User: A proline begins one of the helices at this site on a Fe/B12 periplasmic-binding domain-containing protein from Nitrosomonadales. How does the starting minibinder meet it?

Target: MRAYFQIAAAPLLTVNDAHIVSDVLRLCGAQNVFAAVPLLTPAISNEALVKENPQLMLAVAATHEQEEETKKIWRGLPLIAARQGRMAFIHPDLISRSTPRILLGAKRICEQIESARH

Starting binder: SSEEKRRRIERLIKLAIRIFEEFLEELIEEIEEGEEMSEEEIIRKIIDFLREQIRLARDLLKSLLA

Modelled complex:
């Protein structure tokens, strides 16, 4: 499953293959569409995101309001995942560096990826 | 399949090792920034971290192999 992970908006920040989030995606049977970018947390354009057109979109969000704001932005772009409602969110406390909760975050992400397969 | 299960176990082991390495780096940074921690406190932090990671890894592994 081709997936996009957003760590921030304005500018859009994602992760490359060296980032721990990519290890989690790989564990869960997903492919990071921006794995090959040479920067750990690169800024990408809306055009680059639309070109990749991932099957699943993931983002960090601490609140329901942040989730809804992110969904609104994505739905404004020609993205298959947004049209199909394949958008999932993870709390920043489950993805922060050196947190004992990264493996719980991995379980949550794997559950979202598996749900998106049907 | 046995091969798919093996690959998932290998990826989980590699992820767990990376998580531990990043924890140790953070702990070293705390010491270098002048945090006053006794040897006992350092050891306790490491033990508590490992216990939690084992618990979470067992739970995740059950989910992956189910």
């Amino acid at each position: 499953m081709r997936a996009y992970f957003q760590i921030a908006a304005a500018p859009l920040l994602t992760v490359n293959d060296a980032h721990i989030v990519s290890d989690v995606l790989r564990l869960c049977g997903a492919q990071n569409v921006f794995a090959a970018v040479p920067l750990l947390t690169p800024a990408i354009s809306n055009e680059a995101l639309v070109k990749e057109n991932p099957q699943l979109m993931l983002a960090v969000a601490a609140t329901h309001e942040q989730e809804e704001e992110t969904k609104k932005i994505w739905r404004g772009l020609p993205l298959i995942a947004a049209r199909q409602g394949r958008m999932a969110f993870i709390h920043p406390d489950l993805i922060s560096r050196s947190t004992p909760r990264i493996l719980l975050g991995a379980k949550r992400i794997c559950e979202q990826i598996e749900s998106a397969r049907h | 399949s046995s091969e798919e299960k093996r690959r998932r176990i290998e990826r989980l082991i590699k992820l767990a090792i990376r998580i531990f390495e990043e924890f140790l780096e953070e702990l070293i940074e705390e010491i270098e920034e002048g945090e006053e921690m006794s040897e006992e406190e350092i050891i306790r932090k490491i033990i508590d971290f490992l216990r939690e990671q084992i618990r979470l890894a067992r739970d995740l592994l059950k989910s992956l192999l189910a």

Expert: Binder F49 and Q53, on helix 2, rest against that proline, target P100. Helix 1 covers the target's hydrophobic I20, V24, L27 and L103 and reaches its acidic D23. All structures and binding effects here are computational predictions, not experimental measurements.

User: What does L15Y/E25Q do in the binder's helix 1?

Expert: Computed binding goes down sharply. L15 fits against target I20, V24 and L103. Tyrosine also reaches target D23, L27 and A106, but may be too bulky and polar there. Position 25 makes no lasting contact either way.

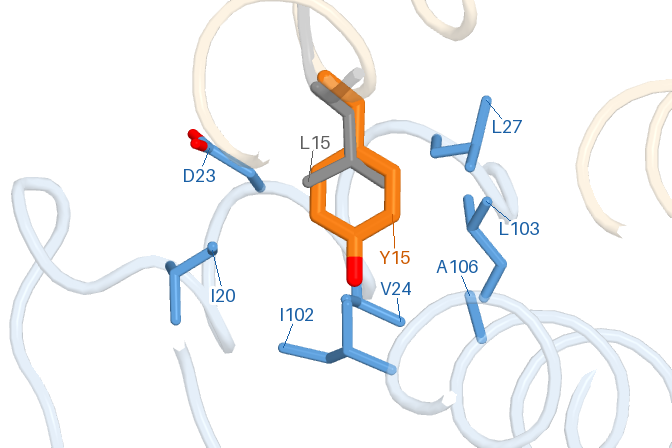
L15Y beside target I20, V24 and L103, with the old side chain gray, the new orange and target residues blue. In every panel, a dashed line is a polar contact in that particular model; the text counts only contacts that most of the models share.

User: And R18T/L56V, one substitution on each helix?

Expert: The predicted loss is large. R18 forms a salt bridge with target D23, hydrogen-bonds to the target's A18 backbone and lies against its I20; threonine merely grazes I20. V56 keeps the contact with target L103 and adds L104. Either substitution could be responsible.

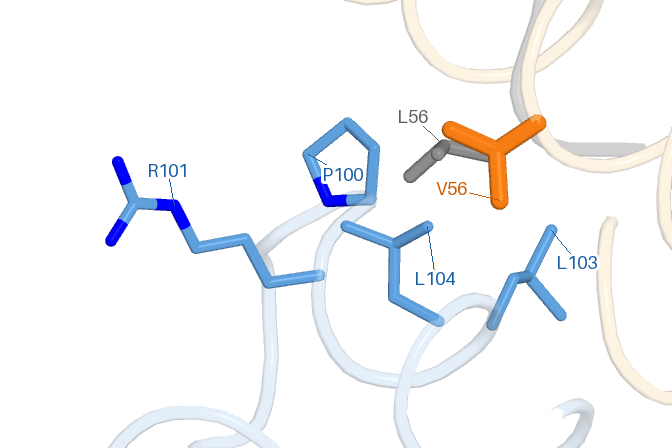
L56V with target L103 and L104.

User: What about E29I/E52N?

Expert: The ranking hardly moves. Position 29 on helix 1 stays clear of the target, and position 52 on helix 2 only brushes target P100 with either side chain.

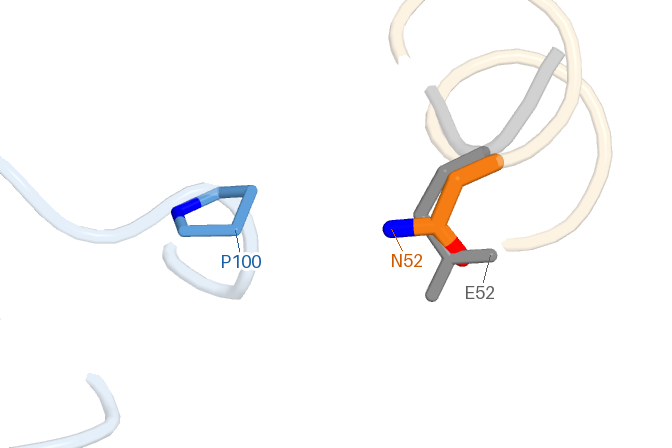
E52N beside target P100.

User: How does R18L/L56D fare?

Expert: It ranks lower. L18 keeps the contact with target I20 but cannot make arginine's polar bonds. D56 pairs with target R101, though a charge beside the target's hydrophobic L103 may be costly.

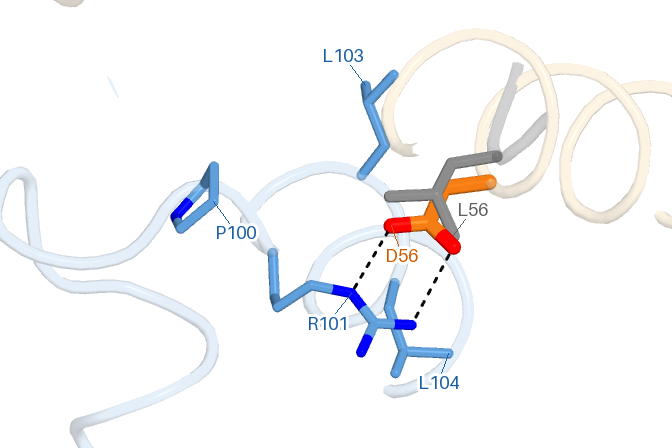
L56D with target R101 and L103.

User: And R18Q/L56F?

Expert: The predicted effect is strongly negative. Neutral Q18 touches target I20 without bonding to A18 or D23. F56 spreads over target R101, L103 and L104, yet the pair still loses ground.

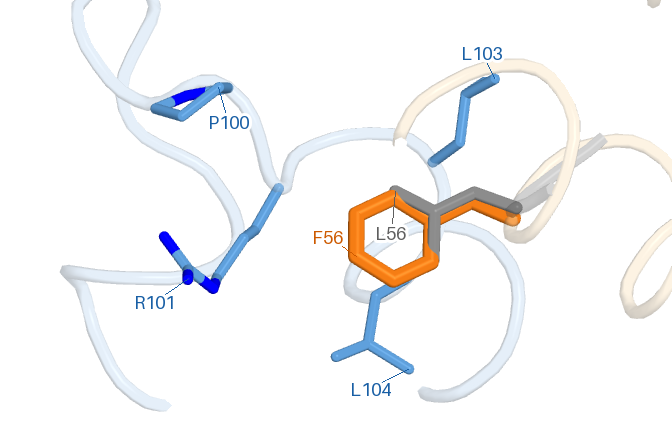
L56F with target R101, L103 and L104.

User: What happens with R11D/K14D on helix 1?

Expert: Computed binding goes up, and this variant replaces the start as the working design. R11 lies against target R26 and L27; D11 touches only L27, and position 14 has no steady contact. Swapping positive charges for negative ones plausibly eases repulsion near target R26, though the substitutions' shares are unknown. Binder R8 also gains a salt bridge to target E114.

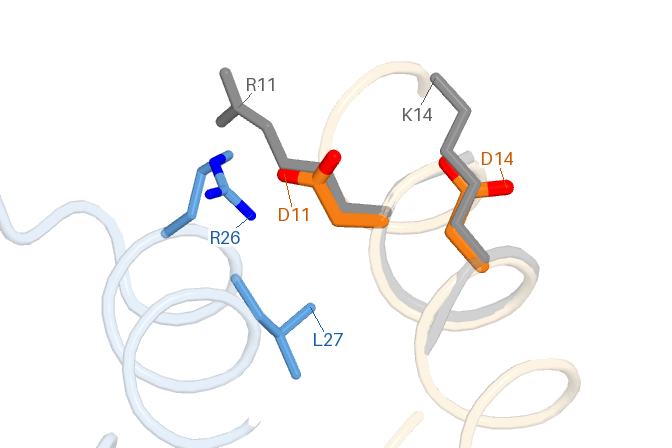
R11D and K14D with target R26 and L27.

User: How does E22Y/L60F compare with that?

Expert: It is predicted to destabilize the complex. On helix 1, Y22 trades a hydrogen bond to target S98 for contact with I20. On helix 2, L60 sits against target L103, A106 and K107; phenylalanine leaves L103 and reaches L27 and C110, perhaps fitting less well.

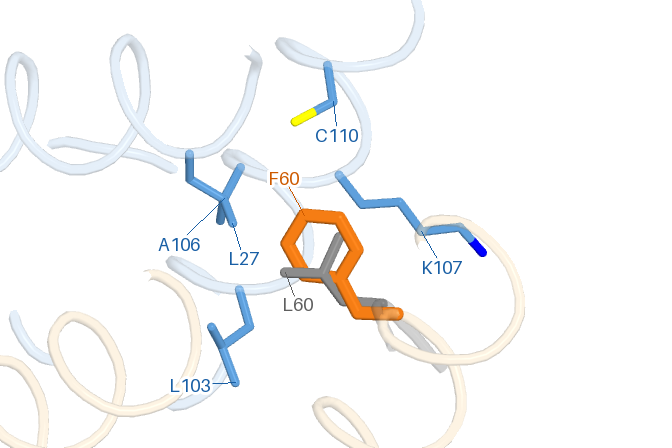
L60F among target L27, L103, A106, K107 and C110.

User: What about F49L/Q53R on helix 2?

Expert: It ranks far lower, and the modelled pose is too uncertain for its contacts to be read. Beforehand, F49 covers target T99 and P100, and Q53 touches P100. Losing the ring or adding a long, charged side chain might disrupt that fit.

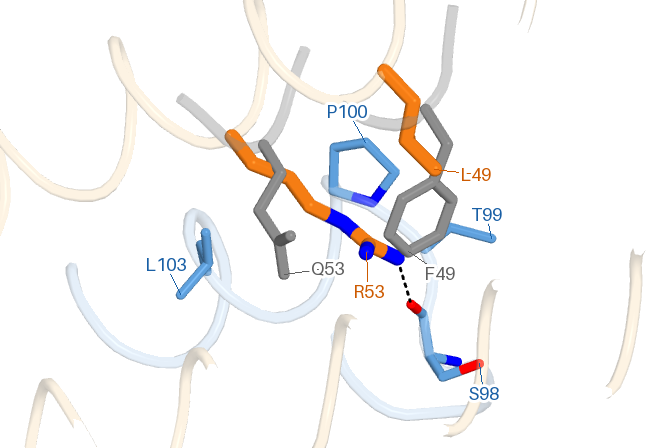
F49L and Q53R near target T99 and P100.

User: And E22G/Q53A?

Expert: This brings a predicted gain, so both substitutions join the working design. G22 gives up the hydrogen bond to target S98, A53 still touches target P100, and binder I19 now reaches target T99. Smaller side chains may let the helices settle closer, but neither substitution is tested alone.

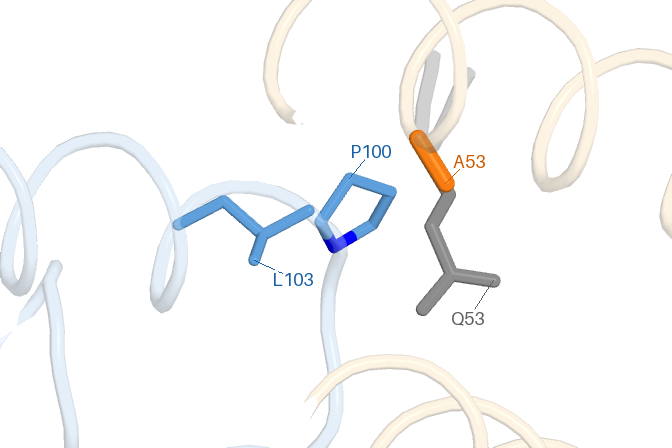
Q53A with target P100 and L103.

User: What does R8K/E29A do in helix 1?

Expert: Computed binding stays about level, so the working design stands. K8 loses the salt bridge to target E114 and only skims L27, suggesting that bridge is dispensable. Position 29 remains out of contact.

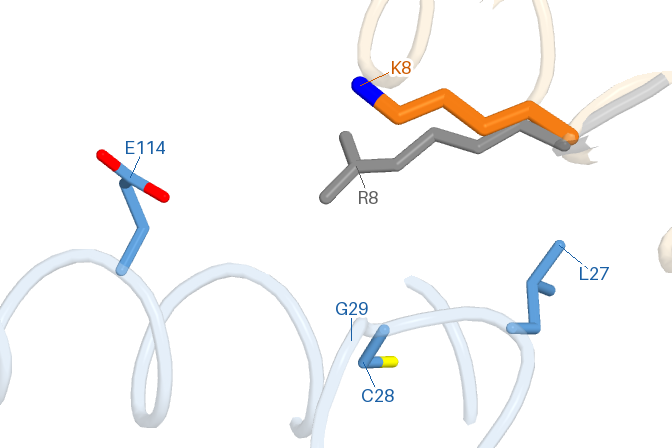
R8K with target L27 and E114.

User: And R8K/R18V?

Expert: The predicted effect is negative. K8 behaves as before, while V18 retains target I20 but loses the bonds to A18 and D23. Since R8K is tolerated alongside E29A, R18V is the likelier cause.

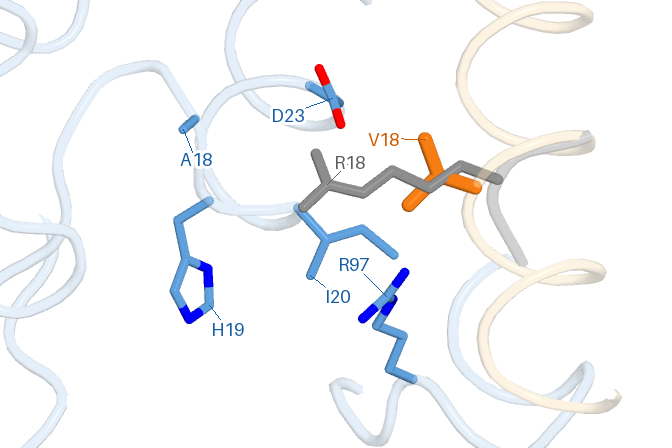
R18V with target A18, I20 and D23.

User: How about R8K/E33A?

Expert: No real change is predicted. The bridge to target E114 disappears again, and position 33 on helix 1 has no steady partner as glutamate or alanine.

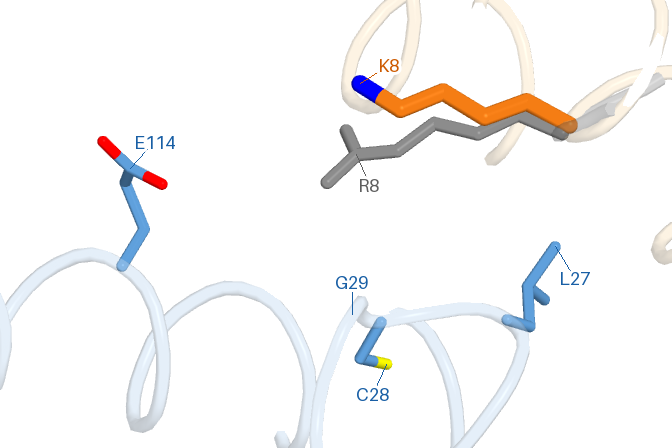
R8K near target L27, C28 and E114.

User: What comes of R18Y/S63Q?

Expert: Computed binding falls steeply. Y18 touches target I20 and R97, with a backbone hydrogen bond to R97, but abandons A18 and D23. Q63, late in helix 2, turns a glancing contact with target K107 into hydrogen bonding. These additions apparently cannot make up for losing arginine's bonds and the contacts of binder L15 with target V24 and binder A53 with target P100.

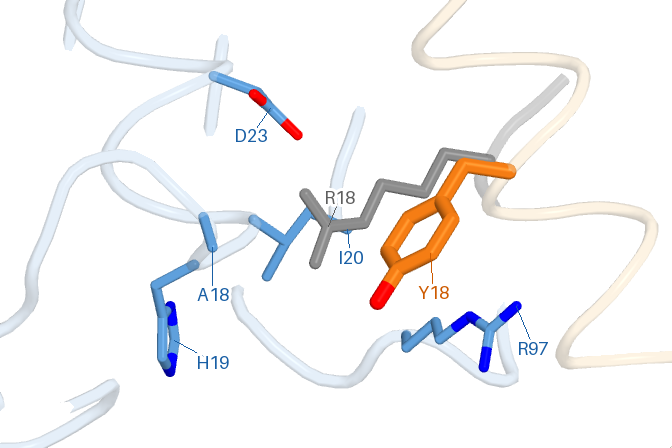
R18Y with target A18, I20, D23 and R97.

User: And D11L/L60G?

Expert: That variant ranks much lower. L11 touches target L27 as aspartate does, but drops the negative charge near R26. G60 loses leucine's contacts with target A106 and K107, and glycine may also loosen the helix.

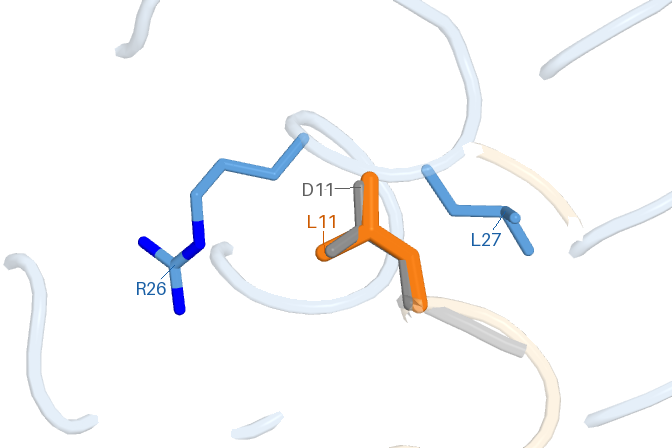
D11L beside target R26 and L27.

User: What about E25R/M37L?

Expert: The predicted effect is neutral. Neither position 25 on helix 1 nor position 37 in the connecting loop holds a target contact, before or after.

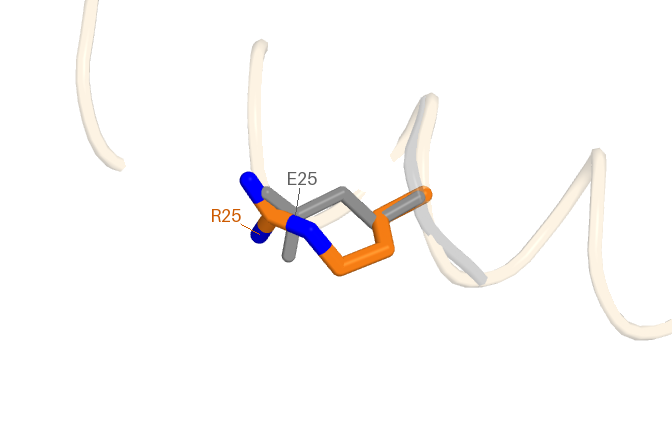
E25R, with no target residue near enough to draw.

User: How does F23L/L60A do?

Expert: It is predicted to destabilize the complex greatly. Position 23 on helix 1 only grazes target S98 either way, while A60 leaves target A106 and scarcely reaches L103 and K107. Alanine favors helices, so lost side-chain bulk is a plausible cause, though F23L may contribute.

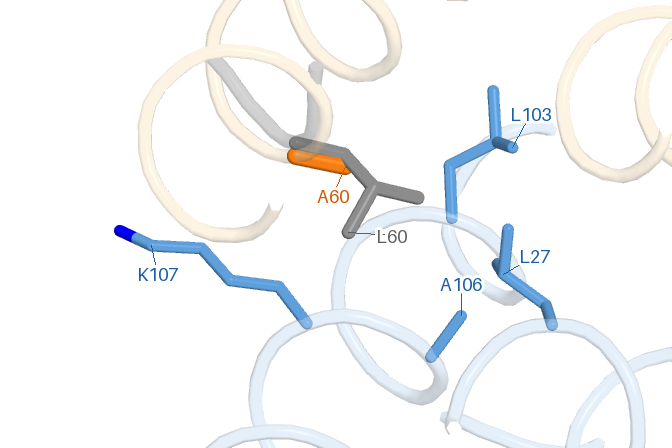
L60A with target L103, A106 and K107.

User: And G22Y/A57G?

Expert: It ranks about the same. Unlike glycine, Y22 lies across target I20, R97 and S98, but binder I19 and A53 lose their contacts with target T99 and P100, perhaps offsetting that. Position 57 on helix 2 just brushes target L103 throughout. Tolerance of tyrosine here hints that L60F drives the E22Y/L60F loss, although the backgrounds differ.

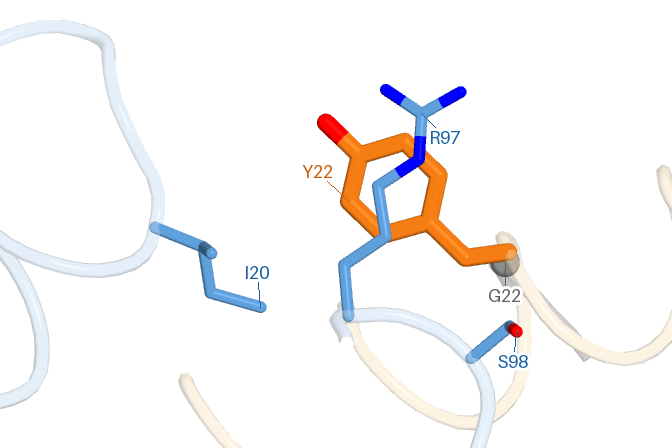
G22Y with target I20, R97 and S98.

User: Which design is best overall?

Expert: The working design carrying R11D/K14D/E22G/Q53A. It ranks far higher than the start, and its interface is predicted with confidence.

Final binder: SSEEKRRRIEDLIDLAIRIFEGFLEELIEEIEEGEEMSEEEIIRKIIDFLREAIRLARDLLKSLLA

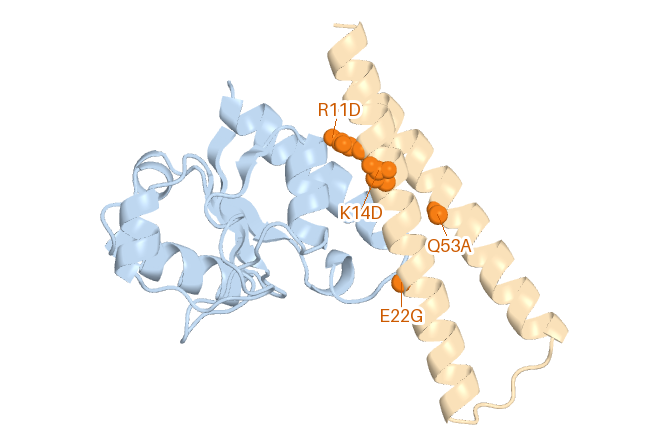
The final complex, with the target pale blue, the binder pale orange and side chains that differ from the start as orange spheres.

User: So what does this target want from a binder?

Expert: The predictions favor a hydrophobic center: binder L15 against target I20, V24 and L103, I19 against T99, I102 and L103, L56 against P100 and L103, and L60 against A106 and K107. Beside it, they favor binder R18 bonding to target D23 and the A18 backbone, and binder F49 with a small A53 at target P100. Acidic residues at binder 11 and 14 are favored as a pair, with 11 near target R26. Binder position 22 accepts glycine or tyrosine, and 25, 29, 33 and 37 appear tolerant.

Because substitutions come in pairs, individual effects remain inferences. Still, the predictions argue against replacing binder R18 or L56, putting tyrosine at 15, shrinking or enlarging L60, or combining F49L with Q53R. Extra contacts alone do not reliably raise computed binding.